The target was a bacterial DUF4911 domain-containing protein.

Target sequence: MPINETKIYHIKVIRNDISYLRWTIESYDGMAVVSTLDPKAALLEIKVAAGCENIFINLIRSLIQHEHIQIDLGCNIL

Starting antibody Fv, with heavy (HC) and light (LC) chains each numbered sequentially: VH: EVKLLESGPGLVAPSESLSITCTISGFDAEFAILSWIRQPPGKGLEWLGVIFFAKKTAFNSLFKSRLSITRDNSKSQVFLEMDSLQTDDTAMYYCAKITRNFEFAYWGQGTSVTVSS VL: EIVMTQSPKFMSTSIGDRVNITCKATQNVGNRVTWYQQKPGQSPQALIFLVSQRATGVPARFTGSGSGTDFTLTINNVKSEDLADYFCLQATFFTSTFGSGTKLEIK

Predicted complex (target, then binder):
Amino acid sequence: MPINETKIYHIKVIRNDISYLRWTIESYDGMAVVSTLDPKAALLEIKVAAGCENIFINLIRSLIQHEHIQIDLGCNIL
Amino acid sequence: EVKLLESGPGLVAPSESLSITCTISGFDAEFAILSWIRQPPGKGLEWLGVIFFAKKTAFNSLFKSRLSITRDNSKSQVFLEMDSLQTDDTAMYYCAKITRNFEFAYWGQGTSVTVSS
Amino acid sequence: EIVMTQSPKFMSTSIGDRVNITCKATQNVGNRVTWYQQKPGQSPQALIFLVSQRATGVPARFTGSGSGTDFTLTINNVKSEDLADYFCLQATFFTSTFGSGTKLEIK
């Protein structure tokens, strides 16, 4: 188990939502870095800073629940 | 449903400051991205600035030196402060919520501010 | 900063006509362009988002087109209820910019 300097998430979204997702995540200074791994598949890598995991997860839940963004998280993130 | 309600002073004397409150309901205030937009009488829309979840702000460069936008999530409120008002700052002031389509889908009714001596 | 140059400022047209309103951005804004309609005494309402996608309840006679820096709102078969002010908006980064607006009236 790493000492948890950074935790990495891989997520898939609808292509049209990539920019909005990046925009909202990057509004948190120092929380996370977003990279597009496969733009055609809309597969993203999100590197979340240590101690920011809870707010990142809560942001993702809010985007799903209140903005109805389809986010494919792999099992057990939410 | 998302509702936004602006509350402001109505009248302000020249050179004084403006403070307007936007109260949010029907949405988790912690995760609301809100912009302030104004419309002088008979004129177009002017985007003033935005506040994000983590209190990051960005401003229209023409107004940046006079603006402050802050939030109090425990009260579900966002605040616009503007300094050194002049008569051409007379306008309807709106708060508006941006959504996933990069559109302002929710607008308050607006609050009228008149700057006169 | 990104400036949206909207034209014309004023347009007088007849019912049944086709109207084009343009916005030009000072730099590439991708597809994050929205068109708003504002009727007298009302808050603005979105017509077209993401350049060409109609908002819910917007008639098919409203269409949007363009890319990069040049964008157009087209109103086909103008009707009396289309008399309003129209604004483009870009929202590419952390800031947004409205075009100066177009007042549409009937002759």

All structures and outcomes below were predicted rather than measured, and may not reflect real binding.

## Variant 1

According to the model, HC Phe31→Val with HC Arg100→Pro likely diminished binding relative to the starting design, which served as the first reference. HC Phe31, in CDR-H1, had rested against target Asn58, Leu59 and Ser62. HC Arg100, in CDR-H3, had formed a salt bridge with target Asp17, lain against Tyr20 and Ile69, and hydrogen-bonded to the backbone of Glu67 and His68.

The variant could not be placed reliably on the target, so its contacts were unknown. Valine has less reach than phenylalanine, and proline lacks arginine's charge and hydrogen-bond donors. Either swap could have been responsible, and neither was kept.

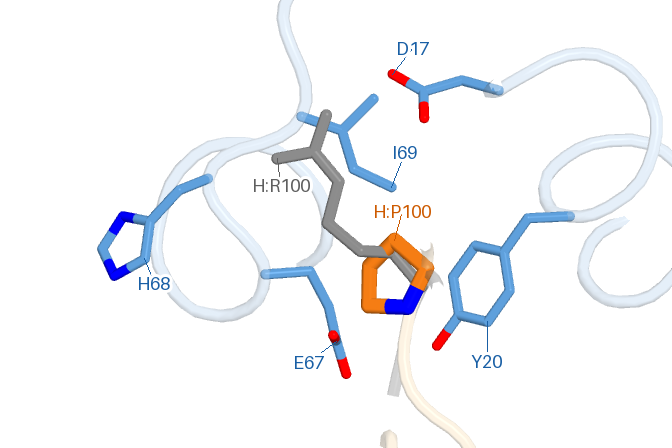
HC Arg100→Pro near target Asp17, Tyr20, Glu67, His68 and Ile69, with the old side chain in gray, the new one in orange and target residues in blue. Each close-up shows one of several predicted models, with close polar atoms joined by dashes; a bond that most other predictions lack is treated as absent in the text.

## Variant 2

With the reference as the baseline, HC Phe31→Tyr, HC Ile33→His and LC Arg32→Lys together raised predicted affinity. In CDR-H1, HC Ile33 had touched only target Trp23, whereas histidine lay against Tyr20, Trp23 and Thr24 and hydrogen-bonded to Thr24. HC Tyr31 retained target Leu59 and Ser62 but lost Asn58. LC Lys32, in CDR-L1, preserved the hydrogen bond to target Ser19, and the unchanged HC Phe53 gained contact with target Leu63.

A small polar ring plausibly suited a helix face that mixes aromatic and hydroxyl groups, although histidine's contribution was not isolated. All three swaps entered the new reference.

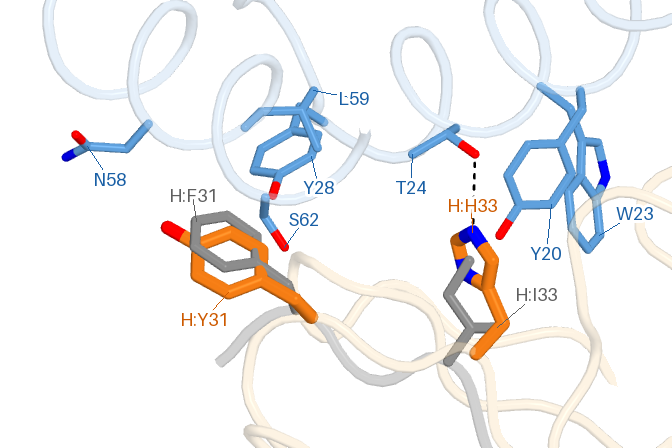
HC Phe31→Tyr and HC Ile33→His with target Tyr20, Trp23, Thr24, Asn58, Leu59 and Ser62.

## Variant 3

The predicted binding verdict for HC Arg100→Tyr was a marked worsening. The arginine had paired with target Asp17, rested on Tyr20 and Ile69, and hydrogen-bonded to the His68 backbone. No dependable bound structure emerged with tyrosine. Its ring can cover hydrophobic surface but carries no positive charge, so this single swap suggested that the site favored a long, cationic hydrogen-bond donor. The reference was retained.

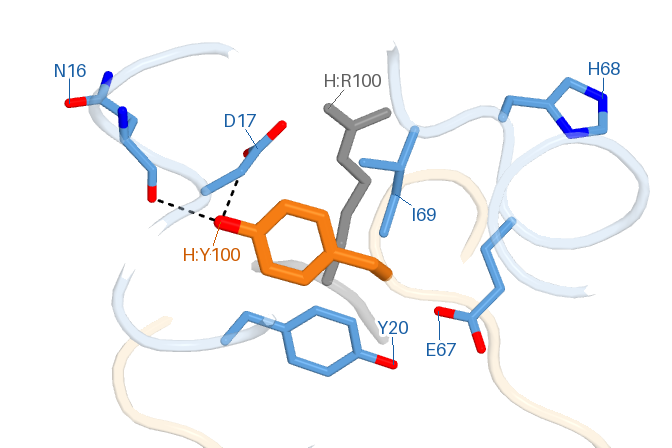
HC Arg100→Tyr with target Asp17, Tyr20, Glu67, His68 and Ile69.

## Variant 4

With HC His33→Gln, HC Lys97→Tyr and LC Gln53→Thr, the modelled grip on the target loosened sharply. HC His33 had engaged target Tyr20, Trp23 and Thr24. HC Lys97, in CDR-H3, had only grazed target Glu67, as LC Gln53, in CDR-L2, had grazed Asn16.

The variant's placement was too uncertain to assign contacts. Glutamine can hydrogen-bond but offers no ring to the neighboring aromatics, and tyrosine removed a positive charge near a glutamate. Both were possible causes, and all three swaps were discarded.

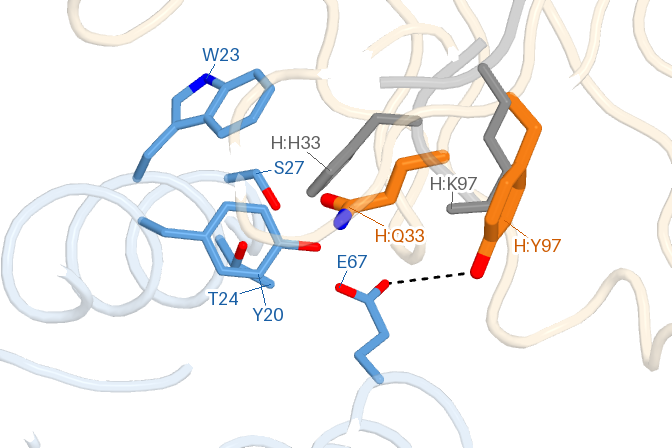
HC His33→Gln and HC Lys97→Tyr with target Tyr20, Trp23, Thr24 and Glu67.

## Variant 5

After HC Tyr31→Ile, predicted affinity was about level with the reference. Tyrosine had contacted target Leu59 and Ser62, while isoleucine sat further along that helix, against Ser62, Leu63, His66 and Glu67. HC Asp28 gained hydrogen bonds to target Ser62 and His66, but HC His33 lost its contacts with target Tyr20 and Thr24, including the hydrogen bond. These gains and losses may have offset one another. The reference kept HC Tyr31.

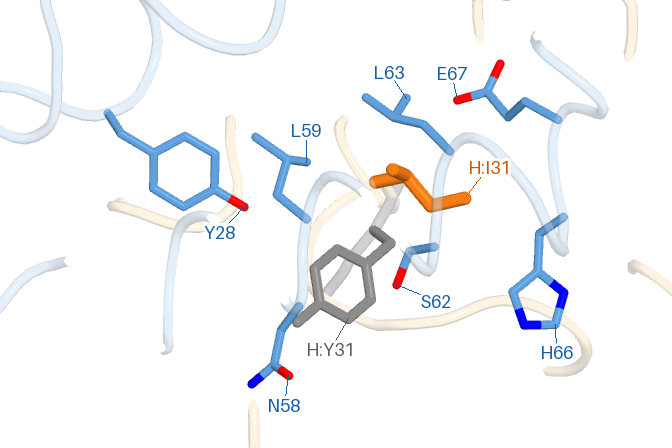
HC Tyr31→Ile with target Leu59, Ser62, Leu63, His66 and Glu67.

## Variant 6

The model indicated that LC Gln53→Pro likely had no appreciable effect on binding. The glutamine had made only a glancing contact with target Asn16, and proline made no consistent contact. This CDR-L2 position appeared to contribute little, since it tolerated even a residue that constrains the backbone. The swap was not adopted.

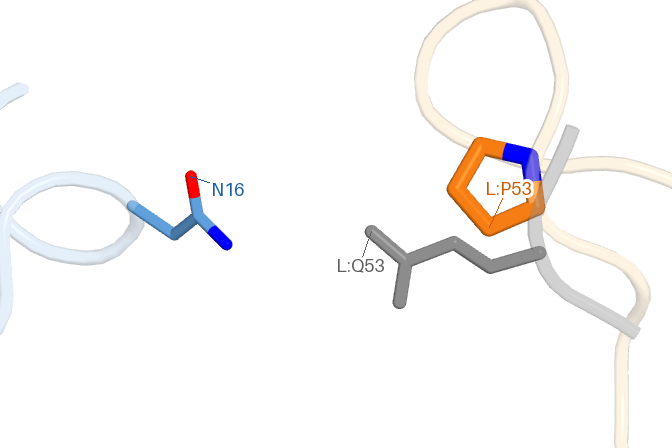
LC Gln53→Pro near target Asn16.

## Variant 7

Measured against the reference in the model, LC Phe93→Ser with LC Phe94→Pro kept predicted affinity near baseline. Both positions lay in CDR-L3, beside target Trp23. LC Phe93 had only brushed the tryptophan, and serine did likewise. LC Phe94 had packed against it, whereas proline scarcely reached it. Neither ring seemed essential, perhaps because the heavy chain also covered target Trp23. The reference was unchanged.

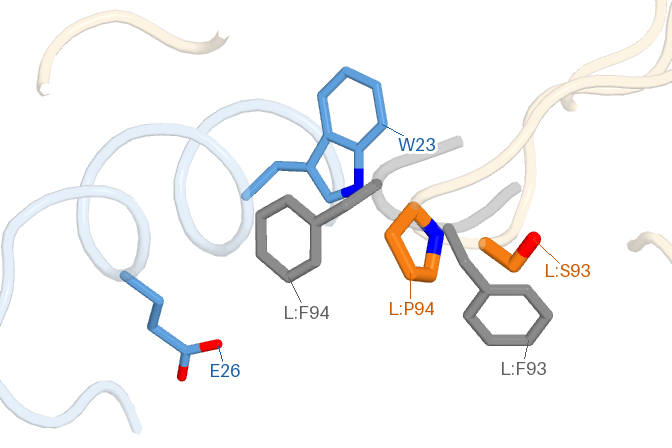
LC Phe93→Ser and LC Phe94→Pro with target Trp23 and Glu26.

## Variant 8

For HC Ile98→Ser, the computed verdict was much weaker binding. This CDR-H3 isoleucine had leaned on target Trp23, and the serine variant yielded no credible bound arrangement. A small hydroxyl side chain is a poor substitute for a branched hydrocarbon beside an indole ring. One lost contact did not obviously explain so large a drop, and the isoleucine may also have supported the shape of its loop. It was retained.

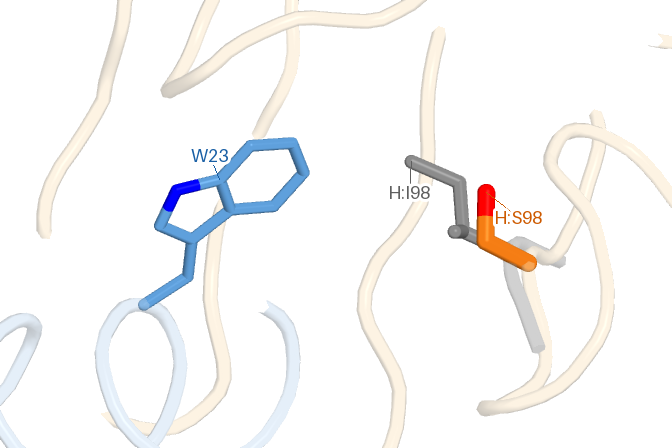
HC Ile98→Ser beside target Trp23.

## Variant 9

The predicted grip of the variant carrying HC Lys56→Arg, HC Thr99→Asp and LC Lys32→Gly loosened. HC Lys56, in CDR-H2, had rested on target Ser27 and formed a salt bridge with Asp29. HC Thr99, in CDR-H3, had lightly touched target Tyr20 and Glu67, and LC Lys32 had hydrogen-bonded to target Ser19.

The new contacts could not be established. Arginine conserved the charge, but aspartate risked repulsion from target Glu67, and glycine left no side chain to reach Ser19. These effects could not be separated, and none of the swaps was kept.

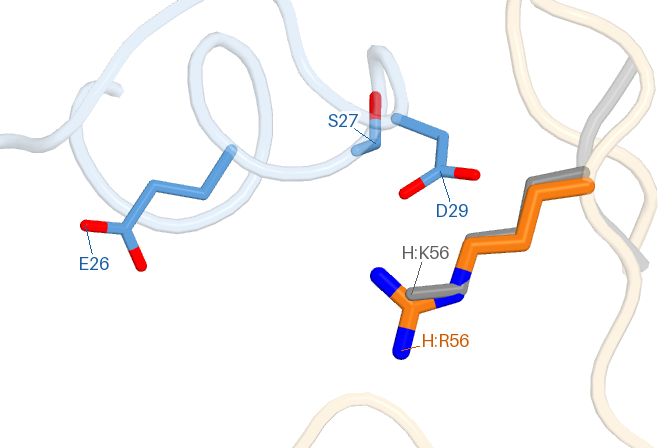
HC Lys56→Arg with target Glu26, Ser27 and Asp29.

## Variant 10

After HC Arg100→Tyr and LC Phe94→Ile, the binder showed a large loss in predicted affinity. The swaps removed the cation paired with target Asp17 and a ring lying on target Trp23, and the model found no convincing pose. The tyrosine swap alone had caused a large loss in variant 3, while LC position 94 had tolerated proline in variant 7. Removal of the arginine was therefore the likelier cause. The reference stood.

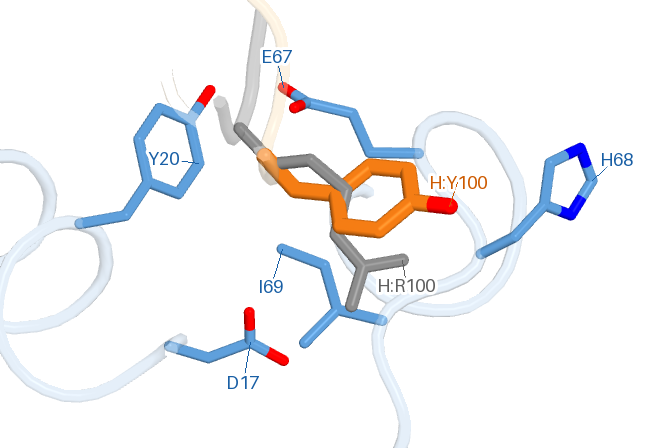
HC Arg100→Tyr among target Asp17, Tyr20, Glu67, His68 and Ile69.

## Variant 11

By the model's account, HC Phe27→Leu, HC Phe102→His and LC Phe94→Leu together likely weakened binding. HC Phe27, in CDR-H1, had no persistent target contact in the reference, and LC Phe94 had touched target Trp23. HC Phe102, in CDR-H3, had covered target Ser19, Tyr20 and Trp23.

The variant's binding mode was unresolved. A smaller, more polar ring at HC position 102 may have suited that aromatic patch less well, but this swap was not tested alone. All three phenylalanines stayed.

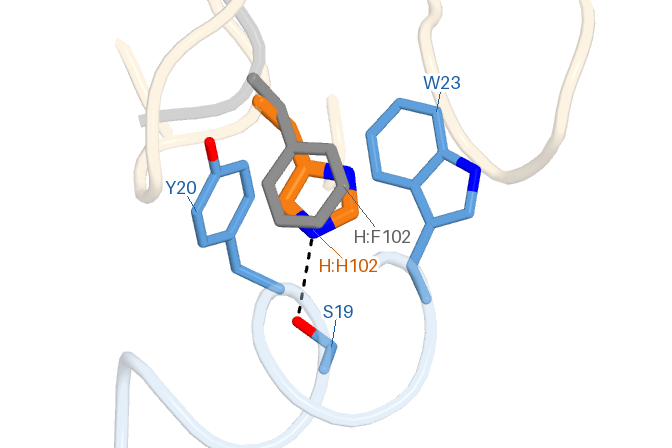
HC Phe102→His with target Ser19, Tyr20 and Trp23.

## Variant 12

Relative to the reference, HC Ala54→Ile lowered predicted affinity. The CDR-H2 alanine had sat against Tyr28, in a target loop, and the isoleucine variant could not be positioned with confidence. A methyl group may have been all that fitted there, although no clash was demonstrated. Alanine was kept.

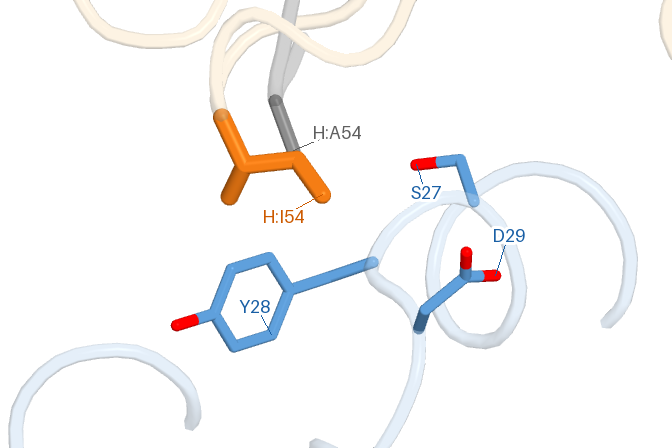
HC Ala54→Ile with target Ser27, Tyr28 and Asp29.

## Variant 13

The predicted verdict on HC His33→Gln, HC Arg100→Trp and HC Phe102→Ser was that binding worsened. All three original residues had contacted target Tyr20. The swaps also removed the histidine and phenylalanine rings from target Trp23 and the countercharge for Asp17. No trustworthy complex was obtained, so the contacts could not explain why the loss was milder than with HC Arg100→Tyr alone. The swaps were dropped.

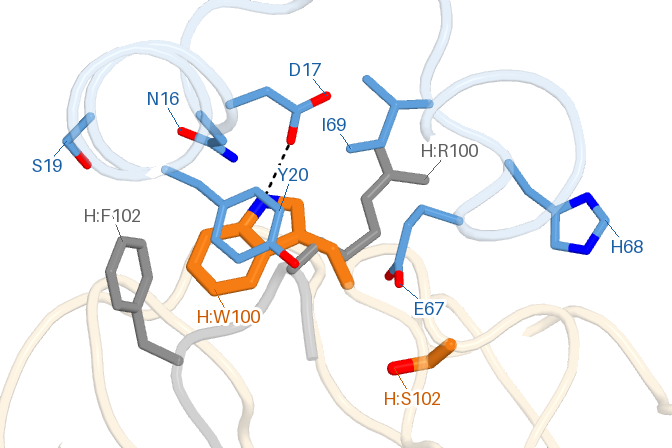
HC Arg100→Trp and HC Phe102→Ser with target Asp17, Ser19, Tyr20, His68 and Ile69.

## Variant 14

With HC Tyr31→Phe, the modelled grip on the target tightened. Tyrosine had reached target Leu59 and Ser62, and phenylalanine added Ile55 and Asn58. Elsewhere, HC Phe27 gained target Glu67, HC Phe53 lost target Leu63, and HC His33 no longer packed against target Tyr20 or Thr24.

Without the hydroxyl, the ring seemed to settle better against the hydrophobic Ile55 and Leu59 of the target. Because this swap restored the starting residue, it also suggested that the gain in variant 2 had come from the other two swaps. This variant became the reference.

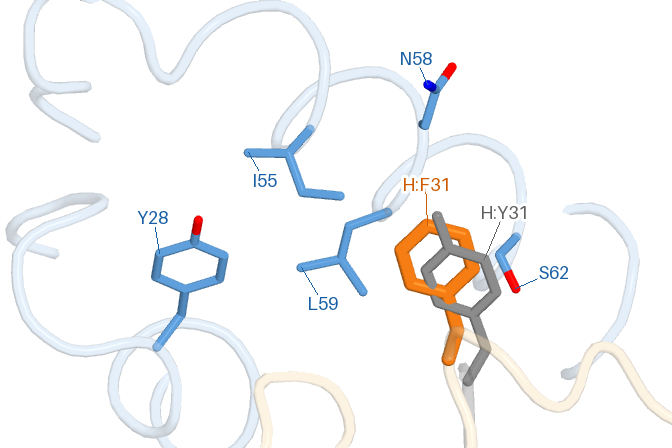
HC Tyr31→Phe with target Ile55, Asn58, Leu59 and Ser62.

## Variant 15

After HC Phe27→Val, HC Asp28→Ser and HC Phe53→Leu, predicted affinity fell below that of the reference. In CDR-H1, HC Val27 retained target His66 but lost Glu67, and HC Ser28 gave up the aspartate's faint contacts with target Ser62 and His66. In CDR-H2, HC Phe53 had spanned target Thr24, Tyr28 and Leu59, whereas leucine reached only Tyr28.

HC His33 regained packing against target Thr24, but the salt bridge from HC Lys56 to target Asp29 disappeared. The loss may have reflected this overall thinning of the interface and could not be assigned to one swap. None was carried forward.

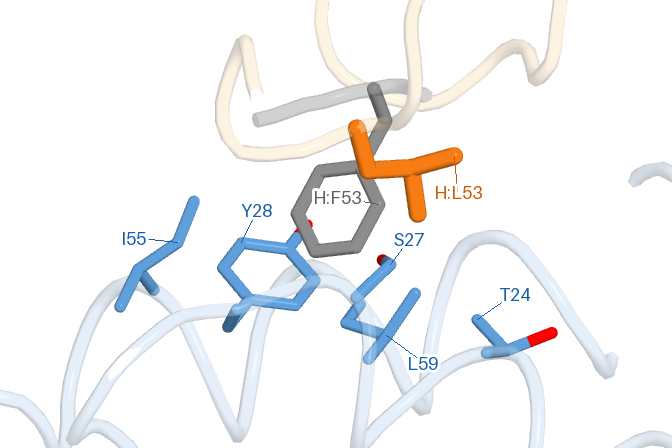
HC Phe53→Leu with target Thr24, Tyr28 and Leu59.

## Variant 16

According to the model, HC Phe52→Asn with HC Phe53→Leu likely enhanced binding greatly. HC Phe52, in CDR-H2, had lain against target Trp23 and Ser27. Asparagine kept the Trp23 contact and hydrogen-bonded to Ser27. HC Leu53 held target Thr24 and Tyr28 but not Leu59. HC His33 recovered its packing on target Tyr20 and Thr24 and gained a hydrogen bond to Tyr20, while HC Phe27 lost target Glu67 and HC Ile98 lost target Trp23.

Replacing two adjacent rings with smaller side chains, one able to pair with a serine hydroxyl, may have let the heavy chain seat more closely. Leucine had also been present in the weaker variant 15, which pointed to asparagine or the combination, but neither swap was isolated. Both were kept.

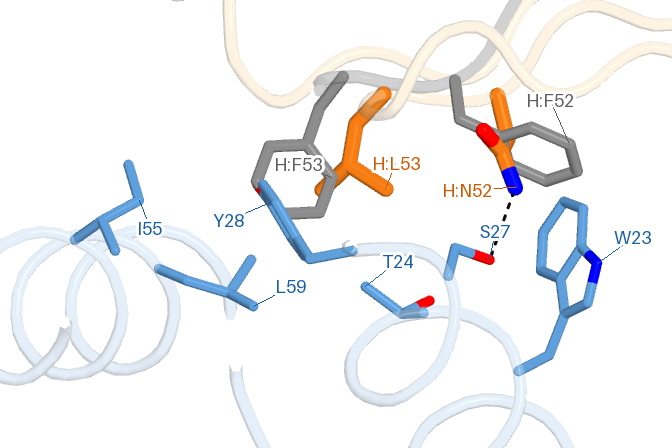
HC Phe52→Asn and HC Phe53→Leu with target Trp23, Thr24, Ser27, Tyr28 and Leu59.

## Final design and target preferences

Variant 16 was the best design overall, with predicted binding far better than at the start and an interface modelled with moderate confidence. It differed from the starting Fv by HC Ile33→His, HC Phe52→Asn, HC Phe53→Leu and LC Arg32→Lys.

Final sequence: VH: EVKLLESGPGLVAPSESLSITCTISGFDAEFAHLSWIRQPPGKGLEWLGVINLAKKTAFNSLFKSRLSITRDNSKSQVFLEMDSLQTDDTAMYYCAKITRNFEFAYWGQGTSVTVSS VL: EIVMTQSPKFMSTSIGDRVNITCKATQNVGNKVTWYQQKPGQSPQALIFLVSQRATGVPARFTGSGSGTDFTLTINNVKSEDLADYFCLQATFFTSTFGSGTKLEIK

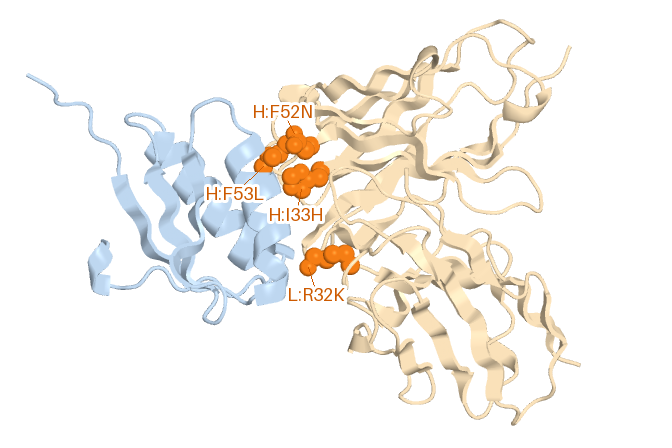
The whole final complex, with the target in pale blue, the binder in pale orange and side chains that differ from the start as orange spheres.

The predictions favored a binder centered on the target helix bearing Tyr20, Trp23, Thr24 and Ser27. That face was met by a hydrophobic ring at HC Phe102 and compact hydrogen-bonding side chains at HC His33 and HC Asn52, with HC Leu53 alongside, though these residues were tested only in combination. Single swaps supported arginine at HC 100 for target Asp17 and the nearby His68 backbone, and phenylalanine at HC 31 for target Ile55 and Leu59. They also supported a small residue at HC 54 beside target Tyr28, and isoleucine at HC 98, possibly for loop support, since its contact with target Trp23 had faded in the final model. HC Lys56 supplied the countercharge for target Asp29.

LC positions 53, 93 and 94 tolerated change without a predicted benefit. The predictions argued against removing the charge at HC 100, making HC 98 small and polar, or adding bulk at HC 54. Less conclusively, they disfavored giving up the HC His33 and HC Phe102 rings.